The target was the chemotaxis protein CheW from Methanomicrobiales, or possibly one domain of it.

Target sequence: MAASVDVVEFQLGEEHYALDIQIAREIVEMMPITPLPRAPRYLAGIINLRGEITNIIDLRNLLGLPESDGMEGQKIVVLMPDAAGGSNIGIIVDDVHSVIQVREEDIERINEGITSSISSYVKGIIKIGCEGDEKAKTLIIWLDVQKVINDLGNYQNAP

Starting nanobody, numbered sequentially along the chain: QVQLQESGGGLVQPGGSLRLSCAASGFTDSIRMMRWYRQAPGEEREFVAFIFIRGGSTNYADSVKGRFTISRDNGKNTLYLQMNSLKPEDTAVYFCVALDESSRDSWGQGTQVTVSS

Computed backbone of the complex, before any changes:
């Protein structure tokens, strides 16, 4: 019997993404972010979340997606420290939707090729929707957020 | 270990309201997130709503947004689901789930909600 995993569905632009529920510590409404001088472009800045300084990653910028125009309803997904290399890290998303139970039969693996940079961070494509009509199913990009964050910690060209 | 007990289910007419409760006991200080799921006969379990214990952030499935409200009583370790404007498609067994600091889920036994005229 294949195990299932719960993922949190979130939105970046017009596309749907997901991350493992296990790595989400909390979700907060967008709040003013204090920018840091000379920070990498993907680092939006820091917030003080109930006394904890939290680094805020602009996930759209990090993934090379079009920038948003300060959209209403944005959220910050604060990660479990274990998923963030022991750091307090939050990621900006445009909206948070639901929790989806994912089974192996719902997942399509991405072959290497045209999207090699983002495909290395993709656990798979989740297909949900009409049973028996693959063309009517909604596609959700299941991101390996932990790998994304770990690669930031190993990023040697940050100057 | 966290233990959960749901209550408040029952039969209700379309358009009616119902309030579910989930009493948590045991190592409740380890809970970081609580959720409601539901399961109709022959269907997969469906997410309904979540609440994070720190900060109180909530979100809802689109199918219930605007009609259901998740909340908790900080002093009683009780999770609530206020269900308004109920529809026949809300008929299901509703489960309370707690996610602890070790990323383990604890499930309640479920409470039946039936929306029928």
């Amino acid at each position: 019997m294949a195990a299932s995993v719960d993922v949190v569905e979130f939105q970046l632009g017009e596309e749907h993404y997901a991350l493992d529920i296990q790595i989400a510590r909390e979700i907060v409404e967008m709040m003013p972010i204090t920018p840091l001088p000379r920070a990498p472009r993907y680092l939006a800045g820091i917030i003080n979340l109930r006394g904890e300084i939290t680094n805020i990653i602009d996930l759209r910028n990090l993934l090379g997606l079009p920038e948003s125009d300060g959209m209403e309803g944005q959220k910050i997904v604060v990660l479990m420290p274990d998923a963030a290399g022991g750091s307090n890290i939050g990621i900006i998303v445009d909206d948070v939707h639901s929790v989806i139970q994912v089974r192996e039969e719902d997942i399509e693996r991405i072959n290497e090729g045209i999207t090699s940079s983002i495909s290395s961070y993709v656990k798979g494509i989740i297909k949900i929707g009409c049973e028996g009509d693959e063309k009517a199913k909604t596609l959700i990009i299941w991101l390996d957020v932990q790998k994304v964050i770990n690669d930031l910690g190993n990023y040697q060209n940050a100057p | 270990q966290v233990q959960l007990q749901e209550s408040g289910g029952g039969l209700v007419q379309p358009g009616g309201s119902l309030r579910l409760s989930c009493a948590a006991s045991g190592f409740t200080d380890s809970i970081r997130m609580m959720r409601w799921y539901r399961q109709a006969p022959g269907e997969e379990r469906e997410f309904v709503a979540f609440i994070f214990i720190r900060g109180g952030s909530t979100n809802y499935a689109d199918s219930v947004k605007g009609r259901f409200t998740i909340s908790r009583d900080n002093g009683k370790n009780t999770l609530y689901l206020q269900m308004n404007s109920l529809k026949p498609e809300d008929t299901a067994v509703y489960f309370c789930v707690a996610l602890d600091e070790s990323s383990r889920d604890s499930w309640g036994q479920g409470t039946q909600v039936t929306v029928s005229s």

All structures and effects on binding described here came from computer prediction, not from laboratory measurement.

The first variant combined N59D in CDR2 with S103Y in CDR3 and was predicted to be strongly deleterious. The binder's Asn59 had formed a hydrogen bond to the backbone of the target's Val96, while its Ser103 had only grazed the target's Gln22. Aspartate cannot donate a hydrogen bond as asparagine can, and tyrosine needs far more room than serine. Either could have mattered, but no reliable complex emerged to show which. The starting design was retained.

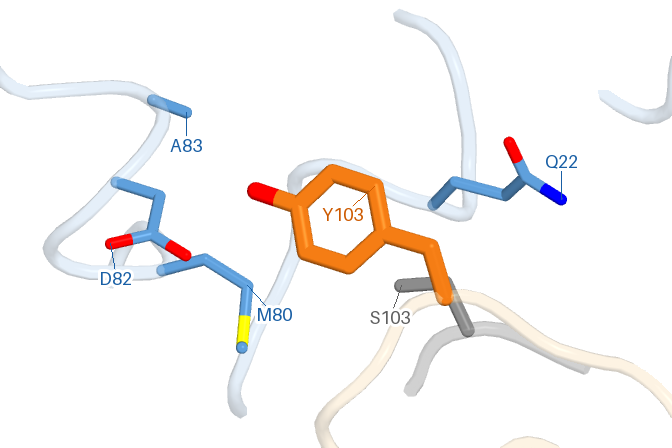
The S103Y swap near the target's Gln22, Met80, Asp82 and Ala83, with the old side chain in gray, the new one in orange and target residues in blue. Only one of the repeated predictions is pictured each time, with dashes for its possible hydrogen bonds; some don't hold up in repeat predictions, and the text doesn't count them.

R32T, in CDR1, was predicted to boost binding greatly. The arginine had formed hydrogen bonds to the backbone of the target's Gln22 and Ala24 and rested on Met80. Threonine gave up those bonds but kept Met80 and added contact with the target's Arg25. Elsewhere, the binder's Phe47 gained a backbone hydrogen bond to the target's Gln101, and its Leu99 settled against Gln22. Removing a long, positive side chain near Arg25 may have let the whole nanobody seat better. This became the best design so far.

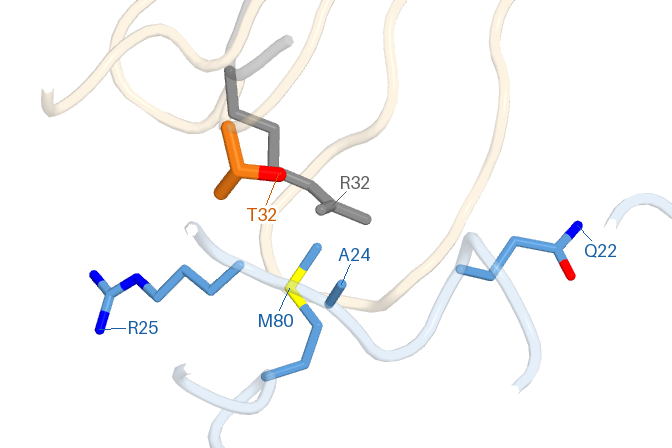
R32T with the target's Gln22, Ala24, Arg25 and Met80.

S103D, made on that design, was computed to be highly unfavorable. The binder's Ser103 had by now come to lie against the target's Gln22, with a hydrogen bond to its backbone. The aspartate variant could not be placed with confidence. Losing the hydroxyl donor and bringing a negative charge toward the target's Asp82 were both plausible causes, and the serine stayed.

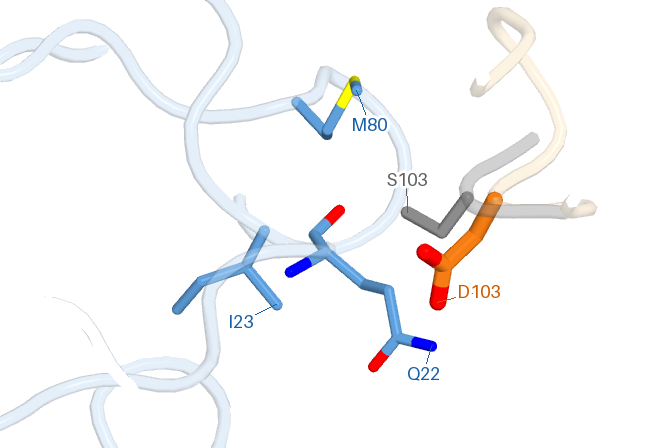
S103D laid onto the earlier design's pose, beside the target's Gln22, Ile23 and Met80.

Pairing S57I with N59D in CDR2 was predicted to be harmful. The binder's Ser57 and Asn59 had formed hydrogen bonds to the backbone of the target's Ile27 and His97, respectively. Isoleucine still touched Ile27 and aspartate touched the target's Ser98, but both bonds disappeared, as did a salt bridge from the binder's Arg54 to the target's Glu52. The new packing apparently did not repay these polar losses. Neither swap was kept.

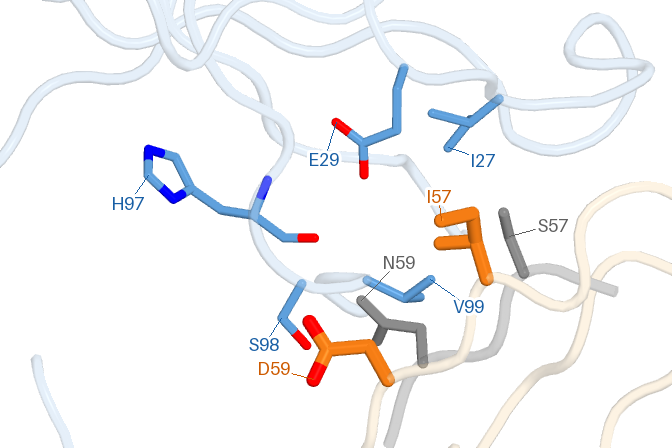
S57I and N59D among the target's Ile27, Glu29, His97, Ser98 and Val99.

A variant with R54K in CDR2 and S103R in CDR3 was expected to be a stronger binder. Arg54 had formed salt bridges with the target's Glu26 and Glu52 while lying close to its positive Arg25 and Arg50. Lysine lost both bridges and remained near Arg25. The binder's new Arg103 reached much farther than serine, lying along the target's Gln22, Ile23, Met80 and Ala83, pairing with Asp82 and forming a hydrogen bond to Gln146. That made it the likelier source of the gain, although the swaps were not tested apart. Both entered the best design so far.

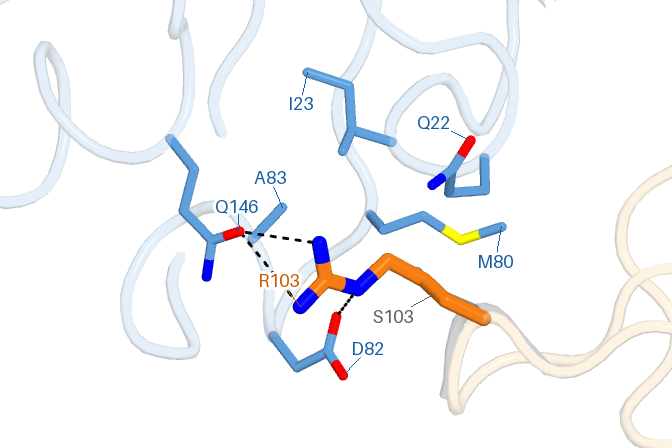
S103R with the target's Gln22, Ile23, Met80, Asp82, Ala83 and Gln146.

The neighboring CDR3 swaps L99I and D100N were together predicted to diminish binding. The binder's Leu99 had touched the target's Gln22 and Met80, whereas isoleucine, which branches closer to the backbone, reached only Gln22. Position 100 merely brushed Met80 with either side chain. The lost packing offered one explanation, though removing the aspartate's charge might also have affected the loop. The pair was discarded.

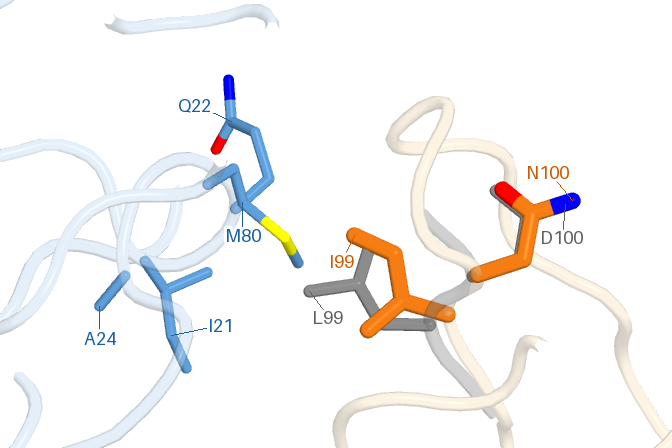
L99I and D100N near the target's Ile21, Gln22, Ala24 and Met80.

D100F with R103V was predicted to be severely deleterious. The binder's Asp100 had contributed little direct contact, but its Arg103 had supplied broad packing and the salt bridge to the target's Asp82. Valine has neither the reach nor the charge for that role, and phenylalanine added bulk to the same loop. No dependable pose was found, so these explanations remained conjecture, and the variant was dropped.

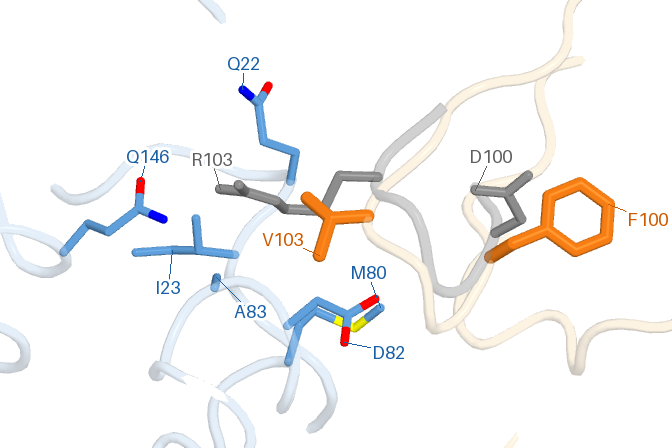
D100F and R103V with the target's Gln22, Met80, Asp82 and Gln146.

Combining G55A in CDR2 with L99P in CDR3 was also computed to be very unfavorable. The binder's Gly55 had hardly met the target's Glu26, while its Leu99 had rested on Gln22 and Met80. Replacing glycine and introducing proline both restrict the backbone, so either loop might have been distorted. The model offered no trustworthy complex, and neither swap went forward.

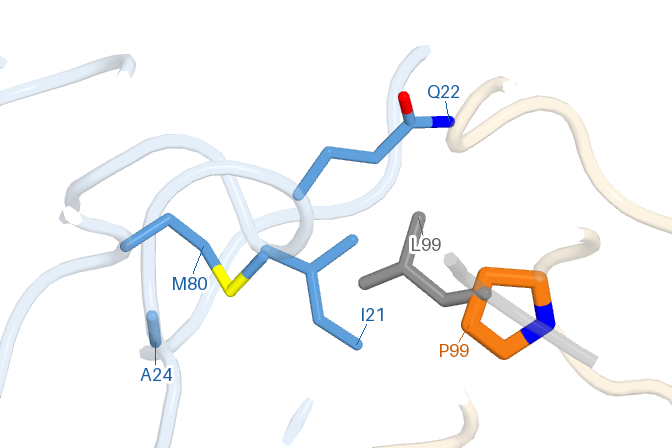
L99P beside the target's Ile21, Gln22, Ala24 and Met80.

M33L, in CDR1, was predicted to be harmful. Both side chains lay against the target's Ile21, but the surrounding contacts shifted. The binder's Arg35 gained a salt bridge to the target's Asp6, while its framework residues Arg45 and Phe47 lost their backbone hydrogen bonds to the target's Gln101. Branched leucine may have fitted Ile21 differently from flexible methionine and displaced the framework. Methionine was retained.

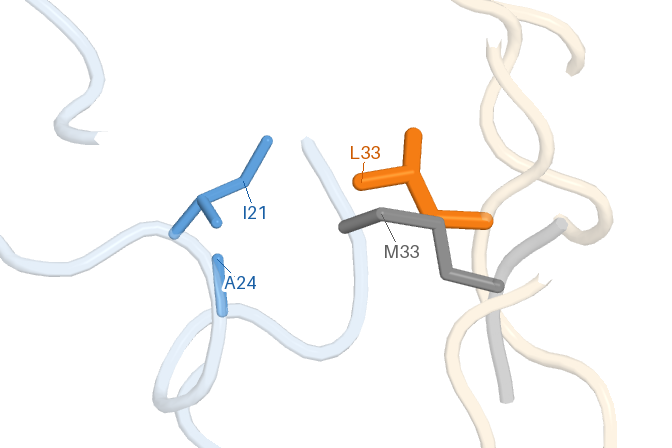
M33L next to the target's Ile21 and Ala24.

K54Q together with L99R was predicted to be neutral. Glutamine removed the binder's positive charge near the target's Arg25 but made little contact of its own. Arginine preserved the leucine's packing on the target's Gln22 and Met80 and added hydrogen bonds to the backbone of Ile21, Gln22 and Ala24. Those extra bonds brought no net gain, perhaps because burying a charged group has a cost. The best design so far was unchanged.

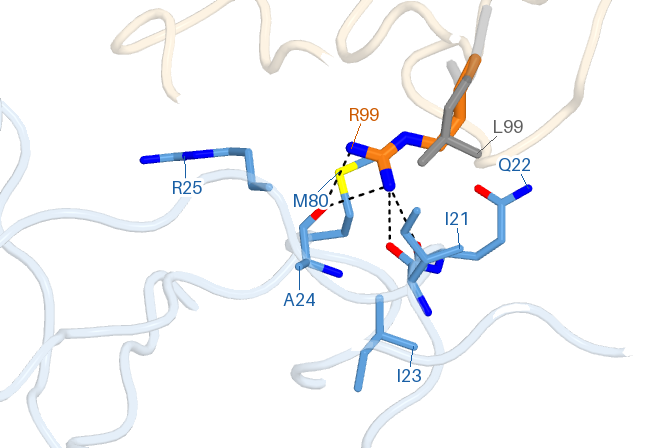
L99R with the target's Ile21, Gln22, Ala24 and Met80.

The variant carrying T32N and R103E was expected to be a much weaker binder. Asparagine kept the threonine's contact with the target's Met80, touched Arg25 and formed hydrogen bonds to the backbone of Ala24 and Arg25. Glutamate kept only Met80 from the arginine's many partners, losing the Asp82 salt bridge and the Gln146 hydrogen bond. The charge reversal was the more likely culprit, in line with the earlier result for aspartate at the binder's position 103. Both swaps were set aside.

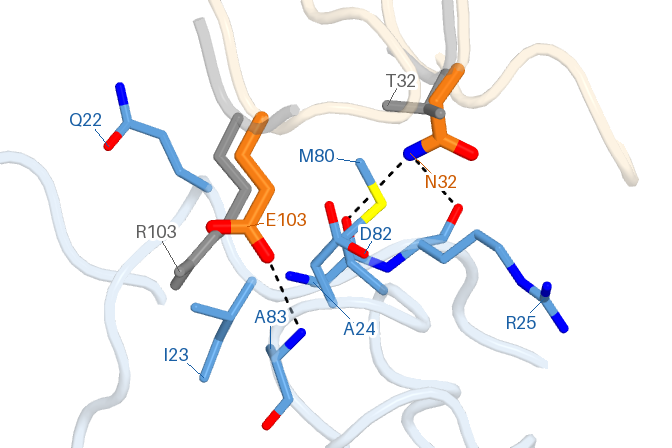
T32N and R103E among the target's Gln22, Ala24, Arg25, Met80 and Asp82.

F52Y and N59K, both in CDR2, were predicted to be harmless as a pair, though no improvement. Tyrosine covered the same target stretch as phenylalanine, Ala24 through Ile27, with no new bond from its hydroxyl. Lysine formed a hydrogen bond to the backbone of the target's Val96, where asparagine had used His97. Each replacement seemed to do much the same job as its predecessor, and neither was adopted.

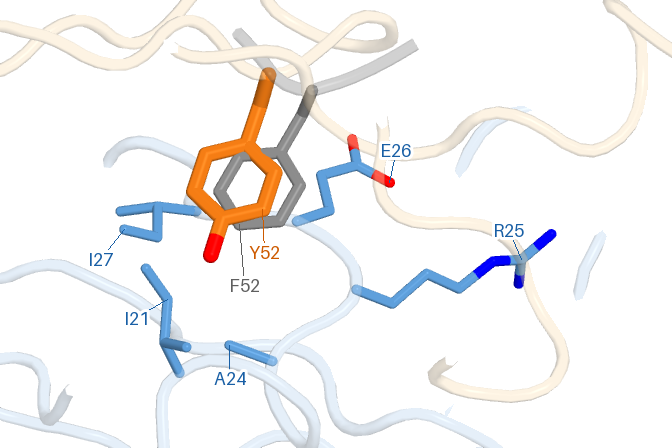
F52Y against the target's Ala24, Arg25, Glu26 and Ile27.

F52L combined with S57Y was predicted to be beneficial. Leucine maintained contact with the target's Ala24 through Ile27, and tyrosine packed on Ile27, which serine had scarcely reached in the preceding best design. The binder's Lys54 also came to rest on the target's Arg25 and Glu26, although a few contacts elsewhere were lost. A smaller side chain at 52 and a larger one at 57 may have complemented this strand better, but their shares could not be separated. This variant became the best design so far.

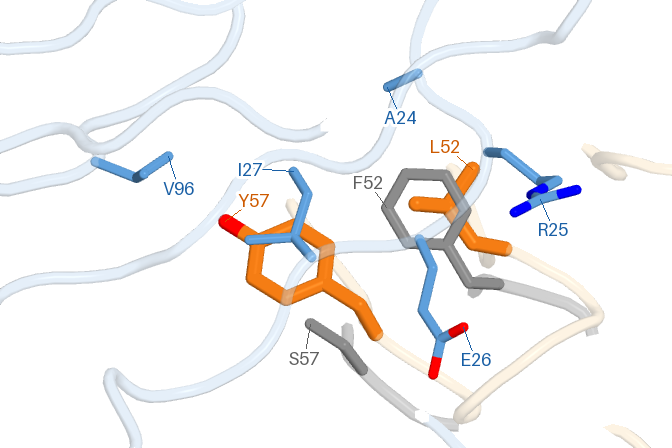
F52L and S57Y with the target's Ala24, Arg25, Glu26, Ile27 and Val96.

Y57F, which removed only a hydroxyl, was computed to be unfavorable. Phenylalanine retained the target's Ile27 and also touched its Lys75 and Val96, while the binder's Leu52 lost contact with Ala24. The comparison favored the hydroxyl, yet no hydrogen bond had been seen for it, and the contacts did not clearly explain the result. Tyrosine stayed.

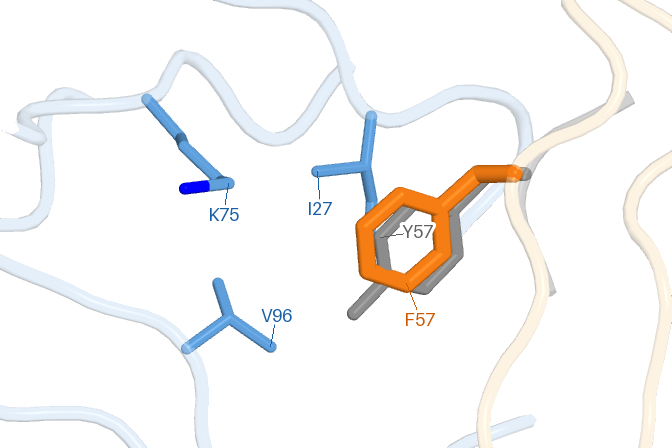
Y57F near the target's Ile27, Lys75 and Val96.

R35F was predicted to diminish binding sharply. The binder's Arg35 had only skimmed the target's Ile21 and Gln22 in the best design so far, and with phenylalanine there was no credible pose. Direct contacts did not account for so large an effect. Arg35 had paired with the target's Asp6 in some earlier models, so its charge may still have mattered, or the rigid ring may not have fitted. Arginine was kept.

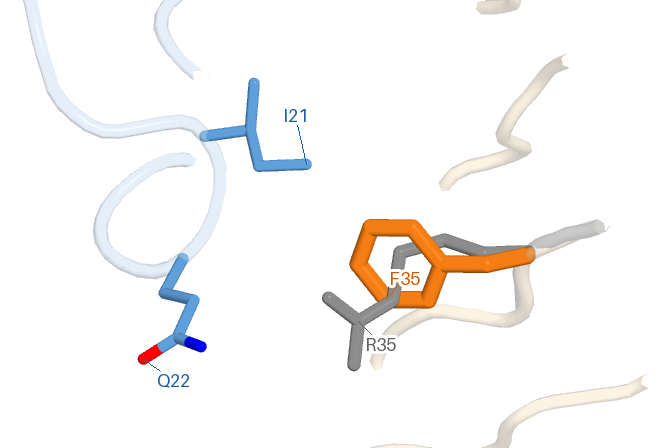
R35F laid onto the earlier design's pose, beside the target's Ile21 and Gln22.

Y57R with R103P was predicted to be highly deleterious. The binder's Tyr57 had covered the target's Ile27, and its Arg103 had rested on Gln22 and paired with Asp82. The swaps put a charge beside a hydrophobic residue, removed the partner of Asp82 and constrained CDR3. The complex was too uncertain to reveal which mattered most, and the variant was not pursued.

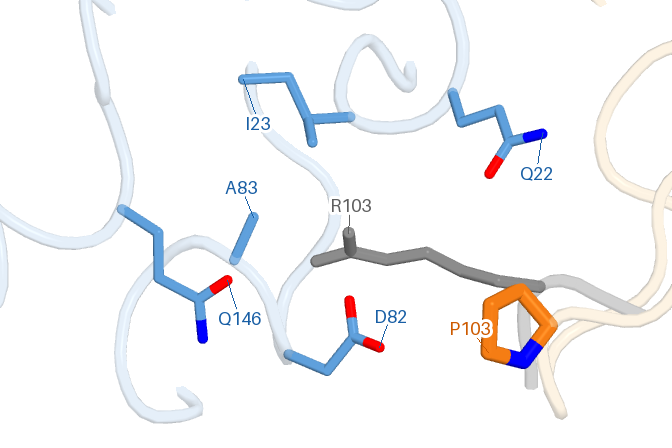
R103P laid onto the earlier design's pose, with the target's Gln22, Ile23, Asp82, Ala83 and Gln146.

M33N was computed to be strongly unfavorable. The short, polar asparagine almost lost touch with the target's Ile21. The binder's Tyr60 also lost its backbone hydrogen bond with the target's Val99, and its Phe47 and Leu52 lost contact with Asp6 and Ala24, respectively. Together with the milder penalty for leucine, this suggested that the site needed both hydrophobic character and methionine's shape. Met33 remained.

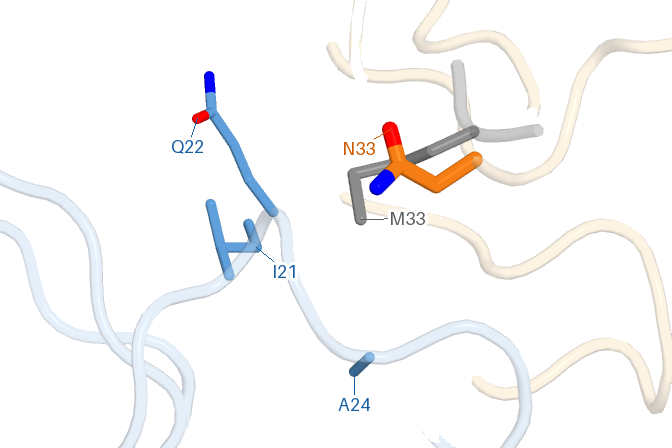
M33N near the target's Ile21, Gln22 and Ala24.

A variant with L52I and Y57N was expected to be a far weaker binder. Leucine had spanned the target's Ala24 through Ile27, but isoleucine touched only Glu26, and asparagine gave up most of the tyrosine's contact with Ile27. Thinner coverage of this strand probably explained the decline, though neither swap could be blamed alone. Both were rejected.

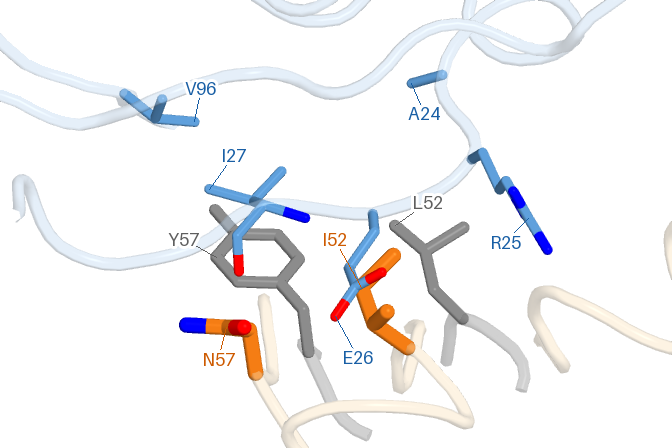
L52I and Y57N with the target's Ala24, Arg25, Glu26, Ile27 and Val96.

The best design overall carried R32T, F52L, R54K, S57Y and S103R. It had a confidently modelled interface and was expected to be a much stronger binder than the starting nanobody.

Final sequence: QVQLQESGGGLVQPGGSLRLSCAASGFTDSITMMRWYRQAPGEEREFVAFILIKGGYTNYADSVKGRFTISRDNGKNTLYLQMNSLKPEDTAVYFCVALDESRRDSWGQGTQVTVSS

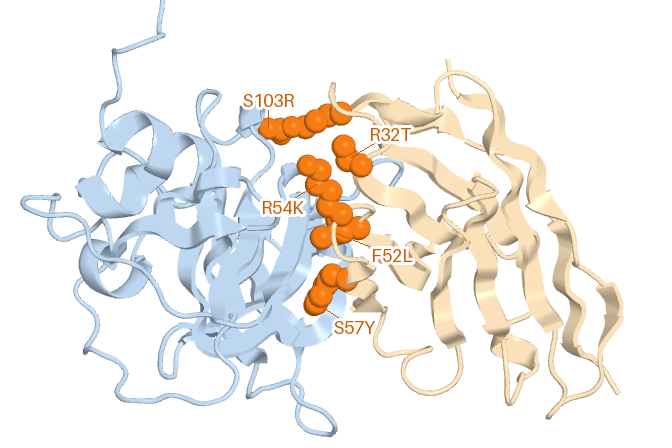
The whole final complex, with the target in pale blue, the binder in pale orange and side chains that differ from the start as orange spheres.

The predictions favored a binder that covered the target's Ile21 to Ile27 with well-fitted, largely hydrophobic side chains. Methionine at binder position 33 suited Ile21, supported by Phe47 and Phe50. Leucine or an aromatic ring at 52 spanned Ala24 to Ile27, and tyrosine at 57 did better against Ile27 than phenylalanine. At 32, beside the target's Met80, compact threonine was much preferred to arginine.

Polar contacts bordered this patch. The binder's Arg103 paired with the target's Asp82, and its Tyr37 formed a hydrogen bond to Asp6. Its Arg45, Phe47, Asn59 and Tyr60 made backbone-mediated hydrogen bonds along the target's His97 to Gln101. Binder positions 54, 59 and 99 appeared to allow some alternatives, namely glutamine, lysine and arginine respectively, although these were tested only in pairs.

The predictions argued against an acidic residue at binder position 103, leucine or asparagine at 33, and phenylalanine at 35. With less certainty, since the swaps came in pairs, they also disfavored aspartate at 59, isoleucine at 52 or 99, and proline in CDR3. Preserving the fit across the whole interface appeared to matter more than adding contacts at any one residue.